User: Which surface does this nanobody cover on its target, a YlxR family protein from Actinomycetota?

Target: MGPERTCIGCRRRTPQAELARISWSDPDGGGQGGLVVGRGGVGRGAWLHPDVGCAEALRPGALARALRRPLTDGQVAALLTAWPPR

Starting nanobody: QVQLVESGGGSVQAGGSLRLSCAASGYIDSGYTLGWFRQAPGKEREGVAALYVRRSITYYADSVKGRFTVSLDNAKNTVYLQMNSLKPEDTALYYCAATRSLILSVGGQEYYDYWGQGTQVTVSA

Predicted starting complex, target first:
Amino acid sequence: MGPERTCIGCRRRTPQAELARISWSDPDGGGQGGLVVGRGGVGRGAWLHPDVGCAEALRPGALARALRRPLTDGQVAALLTAWPPR
Amino acid sequence: QVQLVESGGGSVQAGGSLRLSCAASGYIDSGYTLGWFRQAPGKEREGVAALYVRRSITYYADSVKGRFTVSLDNAKNTVYLQMNSLKPEDTALYYCAATRSLILSVGGQEYYDYWGQGTQVTVSA
């Protein structure tokens, strides 16, 4: 049995392989940090089903709480606009 | 497997413009993020612009916002960086980079898998 994570949208424990990982990338140089979707990297991740339903189920502040990092409404909106990944 | 080759660098007076090109060989689908990075002498490499292909979502470093524009020509499999109102501070080696990940920022160079060799941009006062 592979590792399980809780989807921050539907809140069900789910095999990690079925979820997309959302993380934060700190700024490098004069740029600004931002959200990254994909495997790899270091730091805290949030997990969400790669479908519109779970993105729509995401409650206000859920992503920021999962990453333990404040996020702007614009950053969350950009992620939702790009969702699902692929 | 993707190979990237930059071109279009050169010398220009402050206030001038250059257009950098990054020809990609190999398959680039809509799930890719394409980035431009630069490294000035004695400084760390920094992100300049990023483009998430599927949704045409773009990000720019604060220092270049309003002056630089990243774009993709799908037919030519080529990424462009239009650089206007150039300043001496823009002098650097510019790199094109690509990864099949969603990156919603101008940085994140550790997430990029494919890199070009770089093209030099020199802006004189």

Model: It covers an exposed strand, the neighbouring glycine-rich loops and a helix near the C-terminus. CDR3 pairs backbone to backbone with target L35 and V37, while CDR2 lies against target T81, A82 and the tail ending at R86. Numbering is sequential along each chain, not an antibody scheme. All structures and binding effects here are computed, not measured.

User: Taking that nanobody as the baseline, what does S101K do? This CDR3 serine only grazes target V37.

Model: It brings a large predicted gain and becomes the baseline. Lysine brushes target V37, G38 and R39. Its longer reach may help, but such light contacts hardly explain so much.

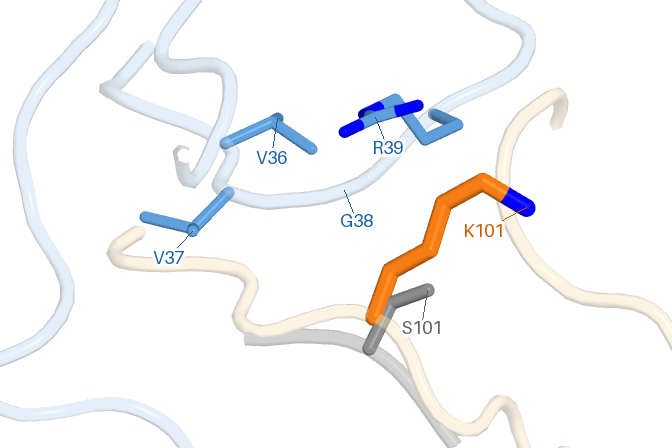
S101K beside target V36 to R39, with the old side chain gray, the new one orange and target residues blue. Here and below, any dashes link polar atoms that lie close in one sampled model; the description keeps to bonds found in a majority of the models.

User: What about R54Y, Y59F and G107D together? In CDR2, R54 hydrogen-bonds to the target's P84 backbone and Y59 skims its A78; in CDR3, G107 skims its D28.

Model: Predicted affinity rises, and all three are carried forward. Y54 rests on target A82 and R86, and F59 on A78. D107 bonds to the target backbone at Q32 and G33, despite the like charge of D26 nearby. Nanobody Y52 and R100 also gain bonds to the target's R86 backbone. No substitution can take the credit alone.

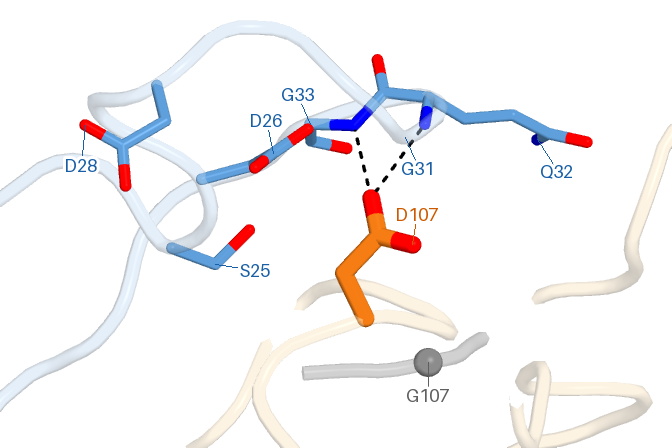
G107D with target D26, D28 and G31 to G33.

User: And D107N, changing the aspartate that lies on target G31 and bonds to Q32 and G33?

Model: That is a predicted loss, so aspartate stays. Asparagine keeps target Q32 but lets go of G31 and G33. A carboxylate may suit this loop better than an amide, since both its oxygens can accept hydrogen bonds from backbone NH groups.

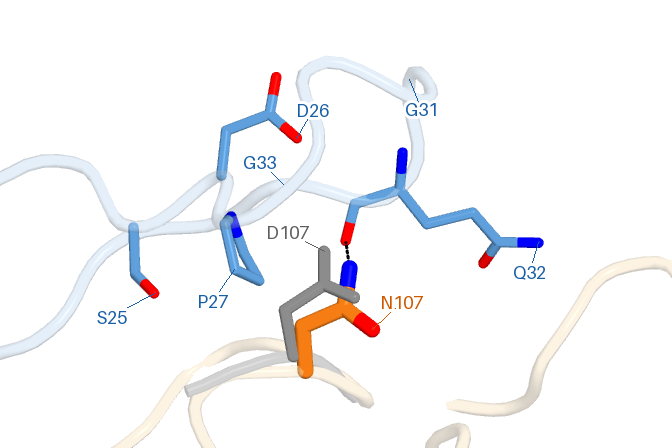
D107N with target D26 and G31 to G33.

User: How about L104H, D107E and Y111W in CDR3? L104 sits against target L35, A78 and L79, D107 holds the loop around Q32, and Y111 lies on V36 and G41.

Model: The mutant is predicted to be severely damaging, and no reliable binding pose emerges. Polar histidine in a hydrophobic patch is one suspect, though the longer acid or bulkier ring could also interfere.

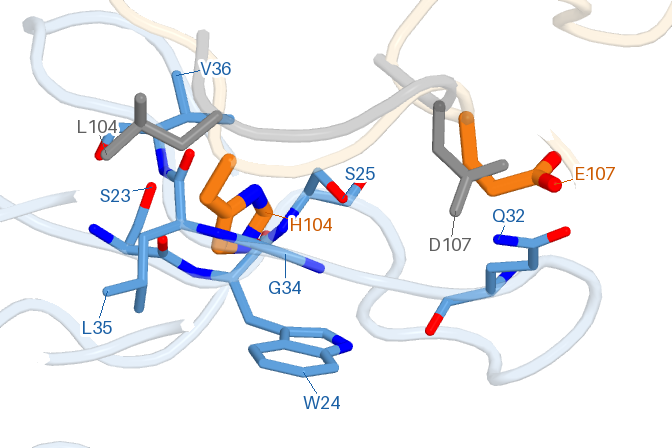
L104H and D107E laid onto the baseline pose, near target S25, Q32 and L35.

User: What does K101F do, where lysine now makes just a glancing contact with target V37?

Model: It is predicted to be advantageous and joins the baseline. The ring spreads over target V36, G38, R39 and G40, probably because glycines leave the backbone open to a flat side chain. Meanwhile, nanobody R55 moves its backbone bond from target T81 to W83, and R100 loses its bond to R86.

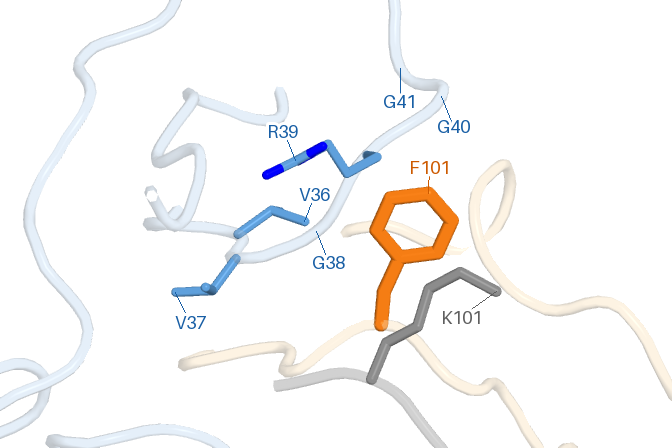
K101F with target V36 to G41.

User: D29 in CDR1 has no lasting contact with the target. Does D29N matter?

Model: It is predicted to be tolerated, without benefit, so the baseline stands. Asparagine also stays clear of the target, which likely makes the charge here unimportant.

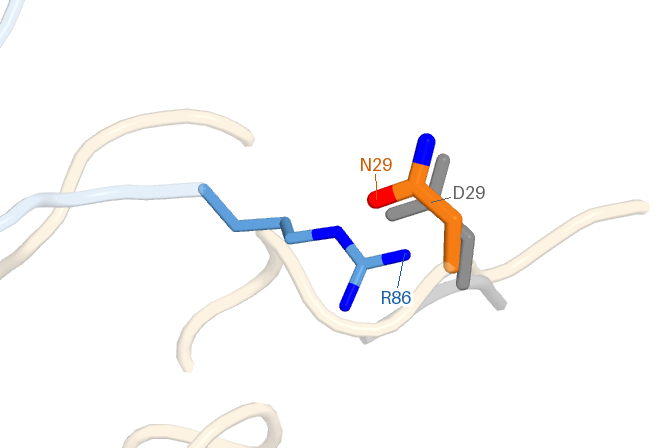
D29N with target R86.

User: G108 in CDR3 bonds through its backbone to target D28. What happens with G108N?

Model: Predicted affinity falls. Asparagine bonds to target S25 instead, and neighbouring D107 loses its hold on target G33. Glycine may permit a turn that a side chain distorts, so new hydrogen bonds need not be a net improvement.

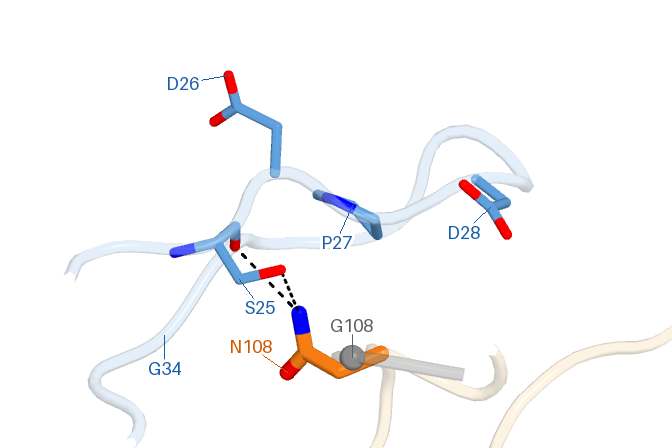
G108N with target S25 to D28.

User: Consider F101R, D107G and Y111Q. F101 covers target V36 and G38 to G40, D107 grips the loop from P27 to G33, and Y111 rests on S25 and V36.

Model: Predicted affinity is essentially level, and the baseline is kept. R101 finds no stable partner, G107 only skims the loop, and Q111 bonds to target S25. The pose shifts, bringing nanobody Y54 onto target A82 and R55 onto T81, which may offset the missing contacts.

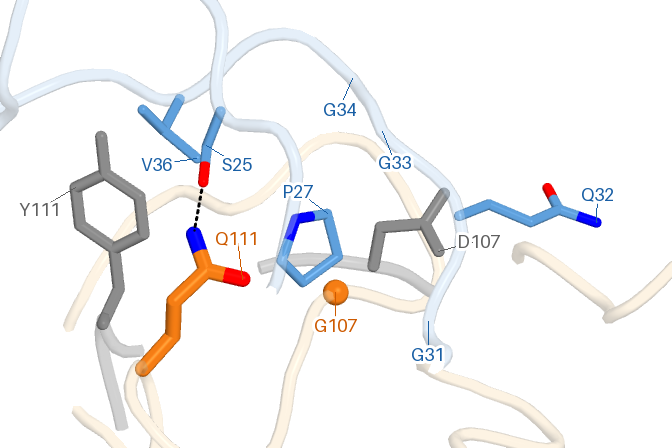
D107G and Y111Q with target S25, P27, G31 to G34 and V36.

User: What of R100K, F101E and D107G? R100 in CDR3 has no steady partner, while F101 and D107 hold the target loops around R39 and Q32.

Model: Together they give a predicted loss. E101 forms a salt bridge with target R39 and bonds to the G40 backbone, but K100 stays unengaged and G107 scarcely reaches the target. An exposed salt bridge may be poor compensation for the ring's packing, although the other substitutions could contribute.

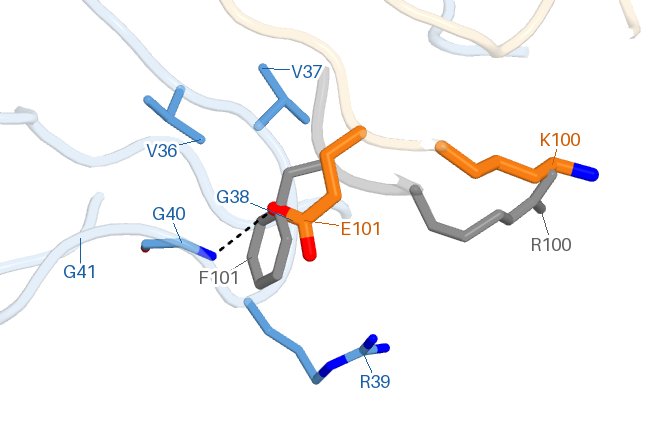
F101E and R100K with target V36 to G41.

User: Q109 in CDR3 leans on target D28 and bonds to it through its backbone. How does Q109H fare?

Model: There is no real change in predicted affinity, and glutamine stays. Histidine rests on target P27 instead, apparently trading one peripheral contact for another.

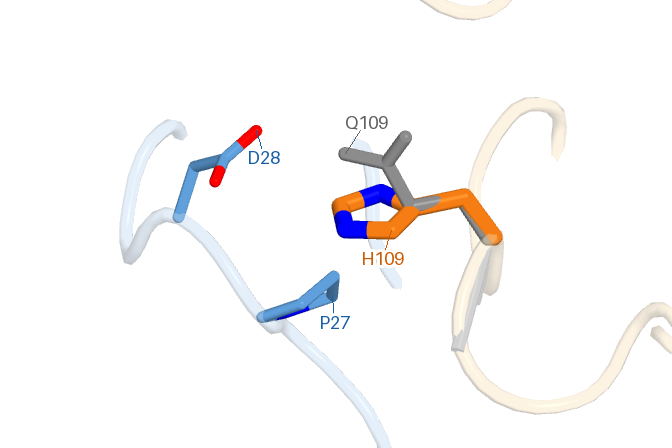
Q109H with target P27 and D28.

User: And Y52N, R55G and G108R? Y52 and R55 in CDR2 lie on target A82 and bond to its backbone at R86 and W83 respectively; G108 bonds to its D28.

Model: The predicted loss is large, with no dependable pose. Shrinking the CDR2 residues probably uncovers the target's helix end, while arginine may crowd the CDR3 turn. Their effects cannot be separated.

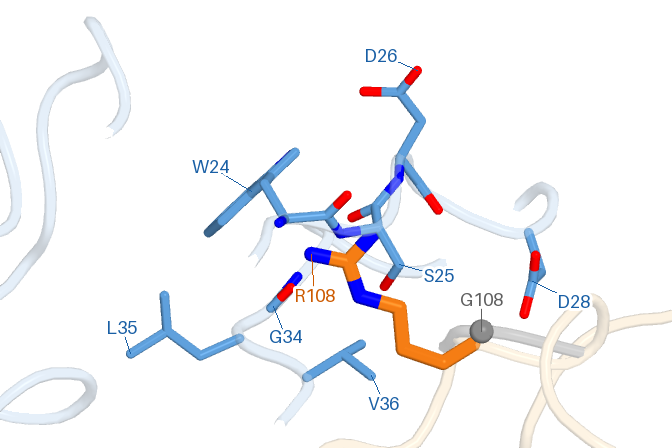
G108R laid onto the baseline pose, near target S25, D26 and D28.

User: What about Y52W, Y54S and I103T? Y52 touches target A82 and R86, Y54 lies along R86, and I103 in CDR3 packs against target V36.

Model: Predicted affinity falls steeply, and the placement of the nanobody becomes uncertain. Tryptophan might not fit where tyrosine does, and serine and threonine offer less nonpolar surface. Any of these could be responsible.

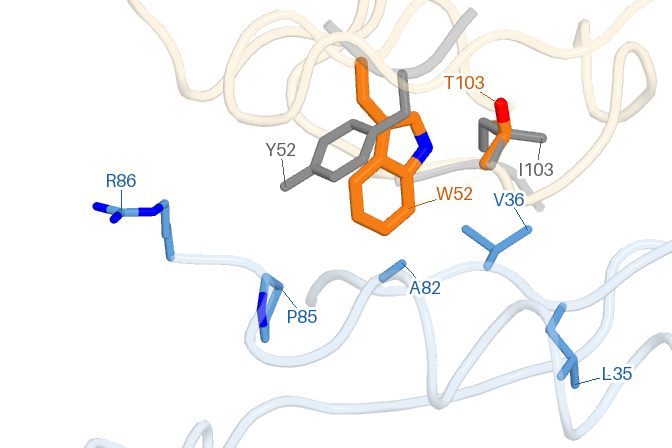
Y52W and I103T with target V36, A82, P85 and R86.

User: Take S30A, Y52Q and D107N. S30 in CDR1 and Y52 both bond to target R86, Y52 also covers A82, and D107 holds the loop around Q32.

Model: This combination is predicted to be highly damaging. A30 touches target R86 without a hydrogen bond, Q52 drifts out of contact, and N107 retains only the bond to Q32. D107N is already unfavorable alone, and loosening the hold on the target's tail plausibly adds to that.

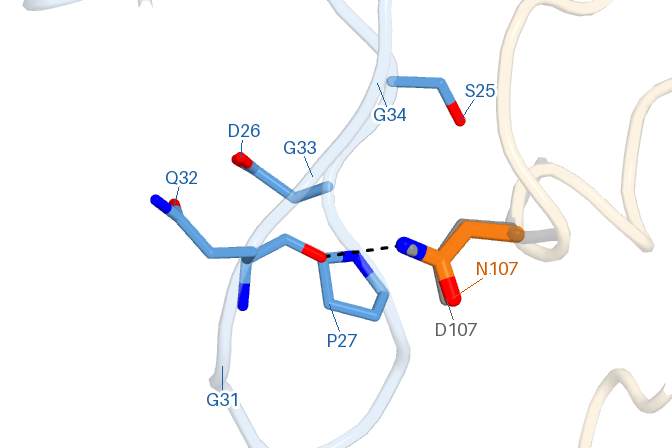
D107N with target P27 and G31 to G34.

User: L104 pairs its backbone with target L35 and tucks its side chain against L35, A78 and L79. What does L104R do by itself?

Model: It causes a large predicted loss and leaves no trustworthy pose. Burying a charge among these nonpolar residues is probably costly and may disrupt the strand pairing too. That also fits the earlier mutant containing L104H.

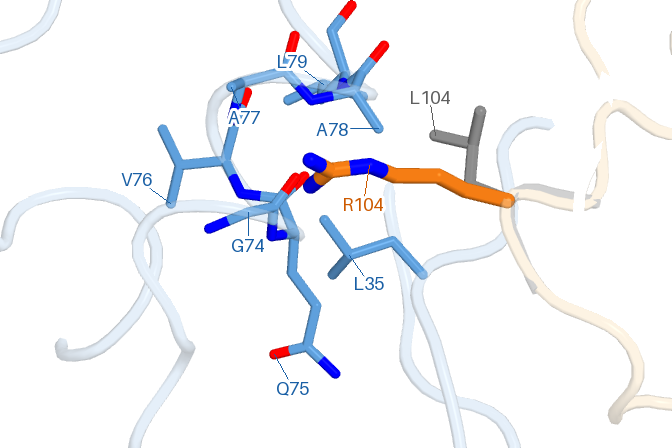
L104R laid onto the baseline pose, near target L35, A78 and L79.

User: I57 in CDR2 lies against target T81 and A82. What follows from I57T?

Model: The substitution is predicted to be tolerated, though it is not adopted. Threonine makes no persistent contact, suggesting that isoleucine's packing here contributes little.

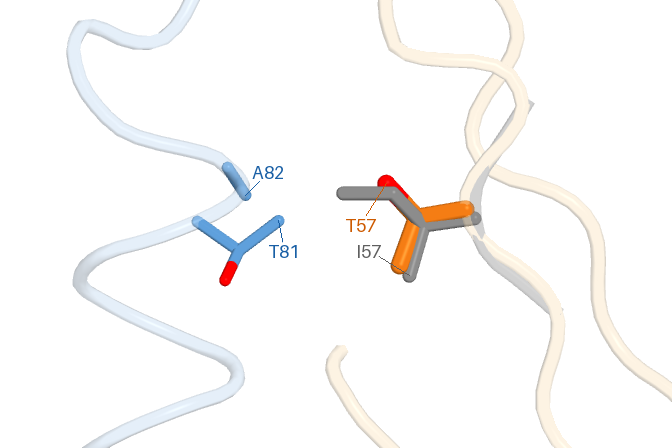
I57T with target T81 and A82.

User: How about S30A, G31S and Y111N? In CDR1, S30 bonds to target R86 and G31 grazes it, while Y111 covers target S25 and V36.

Model: Predicted affinity falls sharply. Nanobody A30 and S31 both touch target R86, but the hydrogen bond is gone. N111 bonds to target S25 and R39, yet neither it nor F101 now covers V36. Exposing that valine may matter, though a mutant with F101R and Y111Q held level, so the CDR1 changes are also suspects.

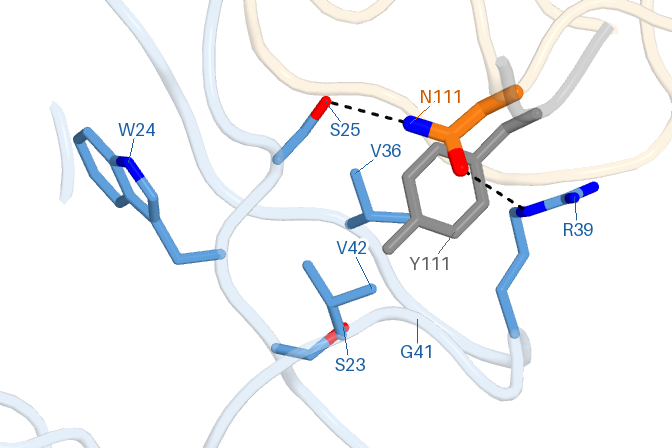
Y111N with target S25, V36 and R39.

User: F59 packs against target A78. What is the effect of F59E?

Model: It is predicted to be damaging. Glutamate hardly reaches target A78, and that small nonpolar patch probably suits a ring better than a charge that prefers water.

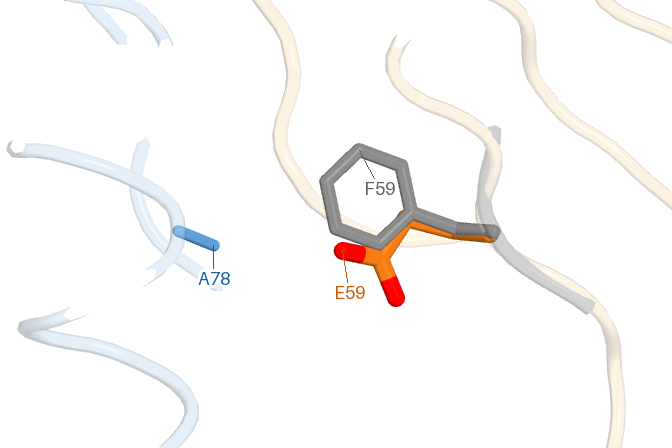
F59E with target A78.

User: What about Y54R, D107G and Q109E? Y54 lies on target R86, D107 holds the loop around Q32, and Q109 contacts target D28.

Model: Predicted affinity barely moves, and the baseline remains. R54 still packs on target R86, while E109 disengages and Y52 loses its bond to the tail. G107 pairs with the target's Q32 backbone, and nanobody G47, S105 and V106 also gather around Q32, perhaps making up the difference.

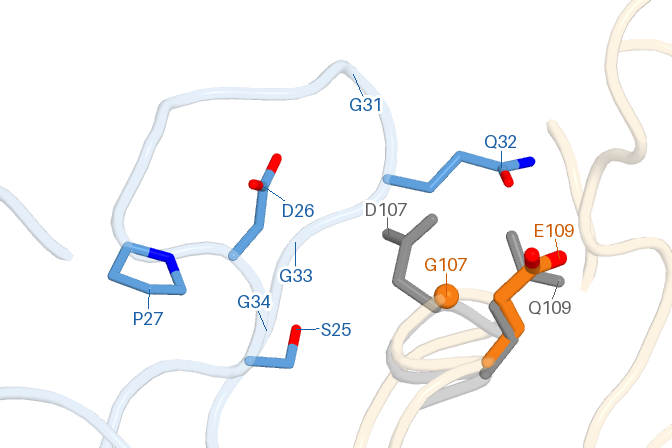
D107G and Q109E with target P27 and G31 to G34.

User: And Y54R, F101E and D107N, at the residues touching target R86, the loop around R39 and the loop around Q32?

Model: The result is a large predicted loss. R54 sits near the like charge of target R86, E101 touches only G38, and N107 keeps just P27 and Q32. Weakening several contact areas at once probably compounds the cost of D107N.

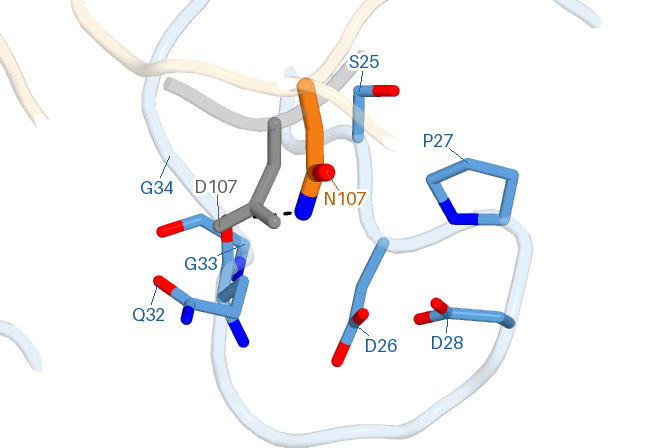
D107N with target P27, D28, Q32 and G33.

User: Which design comes out best overall?

Model: The one carrying R54Y, Y59F, S101F and G107D, with a large predicted gain over the start and a confidently modelled interface.

Final nanobody: QVQLVESGGGSVQAGGSLRLSCAASGYIDSGYTLGWFRQAPGKEREGVAALYVYRSITFYADSVKGRFTVSLDNAKNTVYLQMNSLKPEDTALYYCAATRFLILSVDGQEYYDYWGQGTQVTVSA

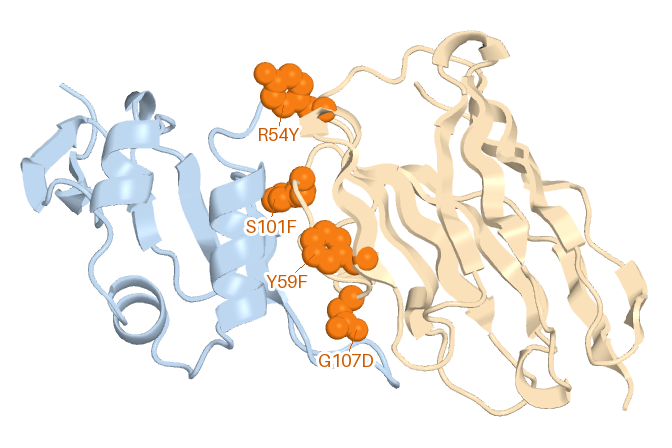
The whole final complex, with the target pale blue, the nanobody pale orange and side chains that differ from the start as orange spheres.

User: So what does this target want from a binder?

Model: The predictions favor a hydrophobic CDR3 strand, L102 to L104, paired with target L35 and V37, with leucine at 104 filling the patch of target L35, A78 and L79. They favor phenylalanine at 101 over the target's G38 to G40 loop, and another at 59 against its A78. At the loop around target Q32, they favor aspartate at 107 and glycine at 108, although glycine at 107 is tolerated in some combinations.

Keeping S30, Y52, I103 and Y111 looks prudent, but that evidence comes only from combined substitutions. Nanobody positions 29, 57 and 109 have some freedom. Avoid arginine at 104, glutamate at 59 and asparagine at 107 or 108, and be wary of giving up nonpolar packing for an exposed hydrogen bond or salt bridge.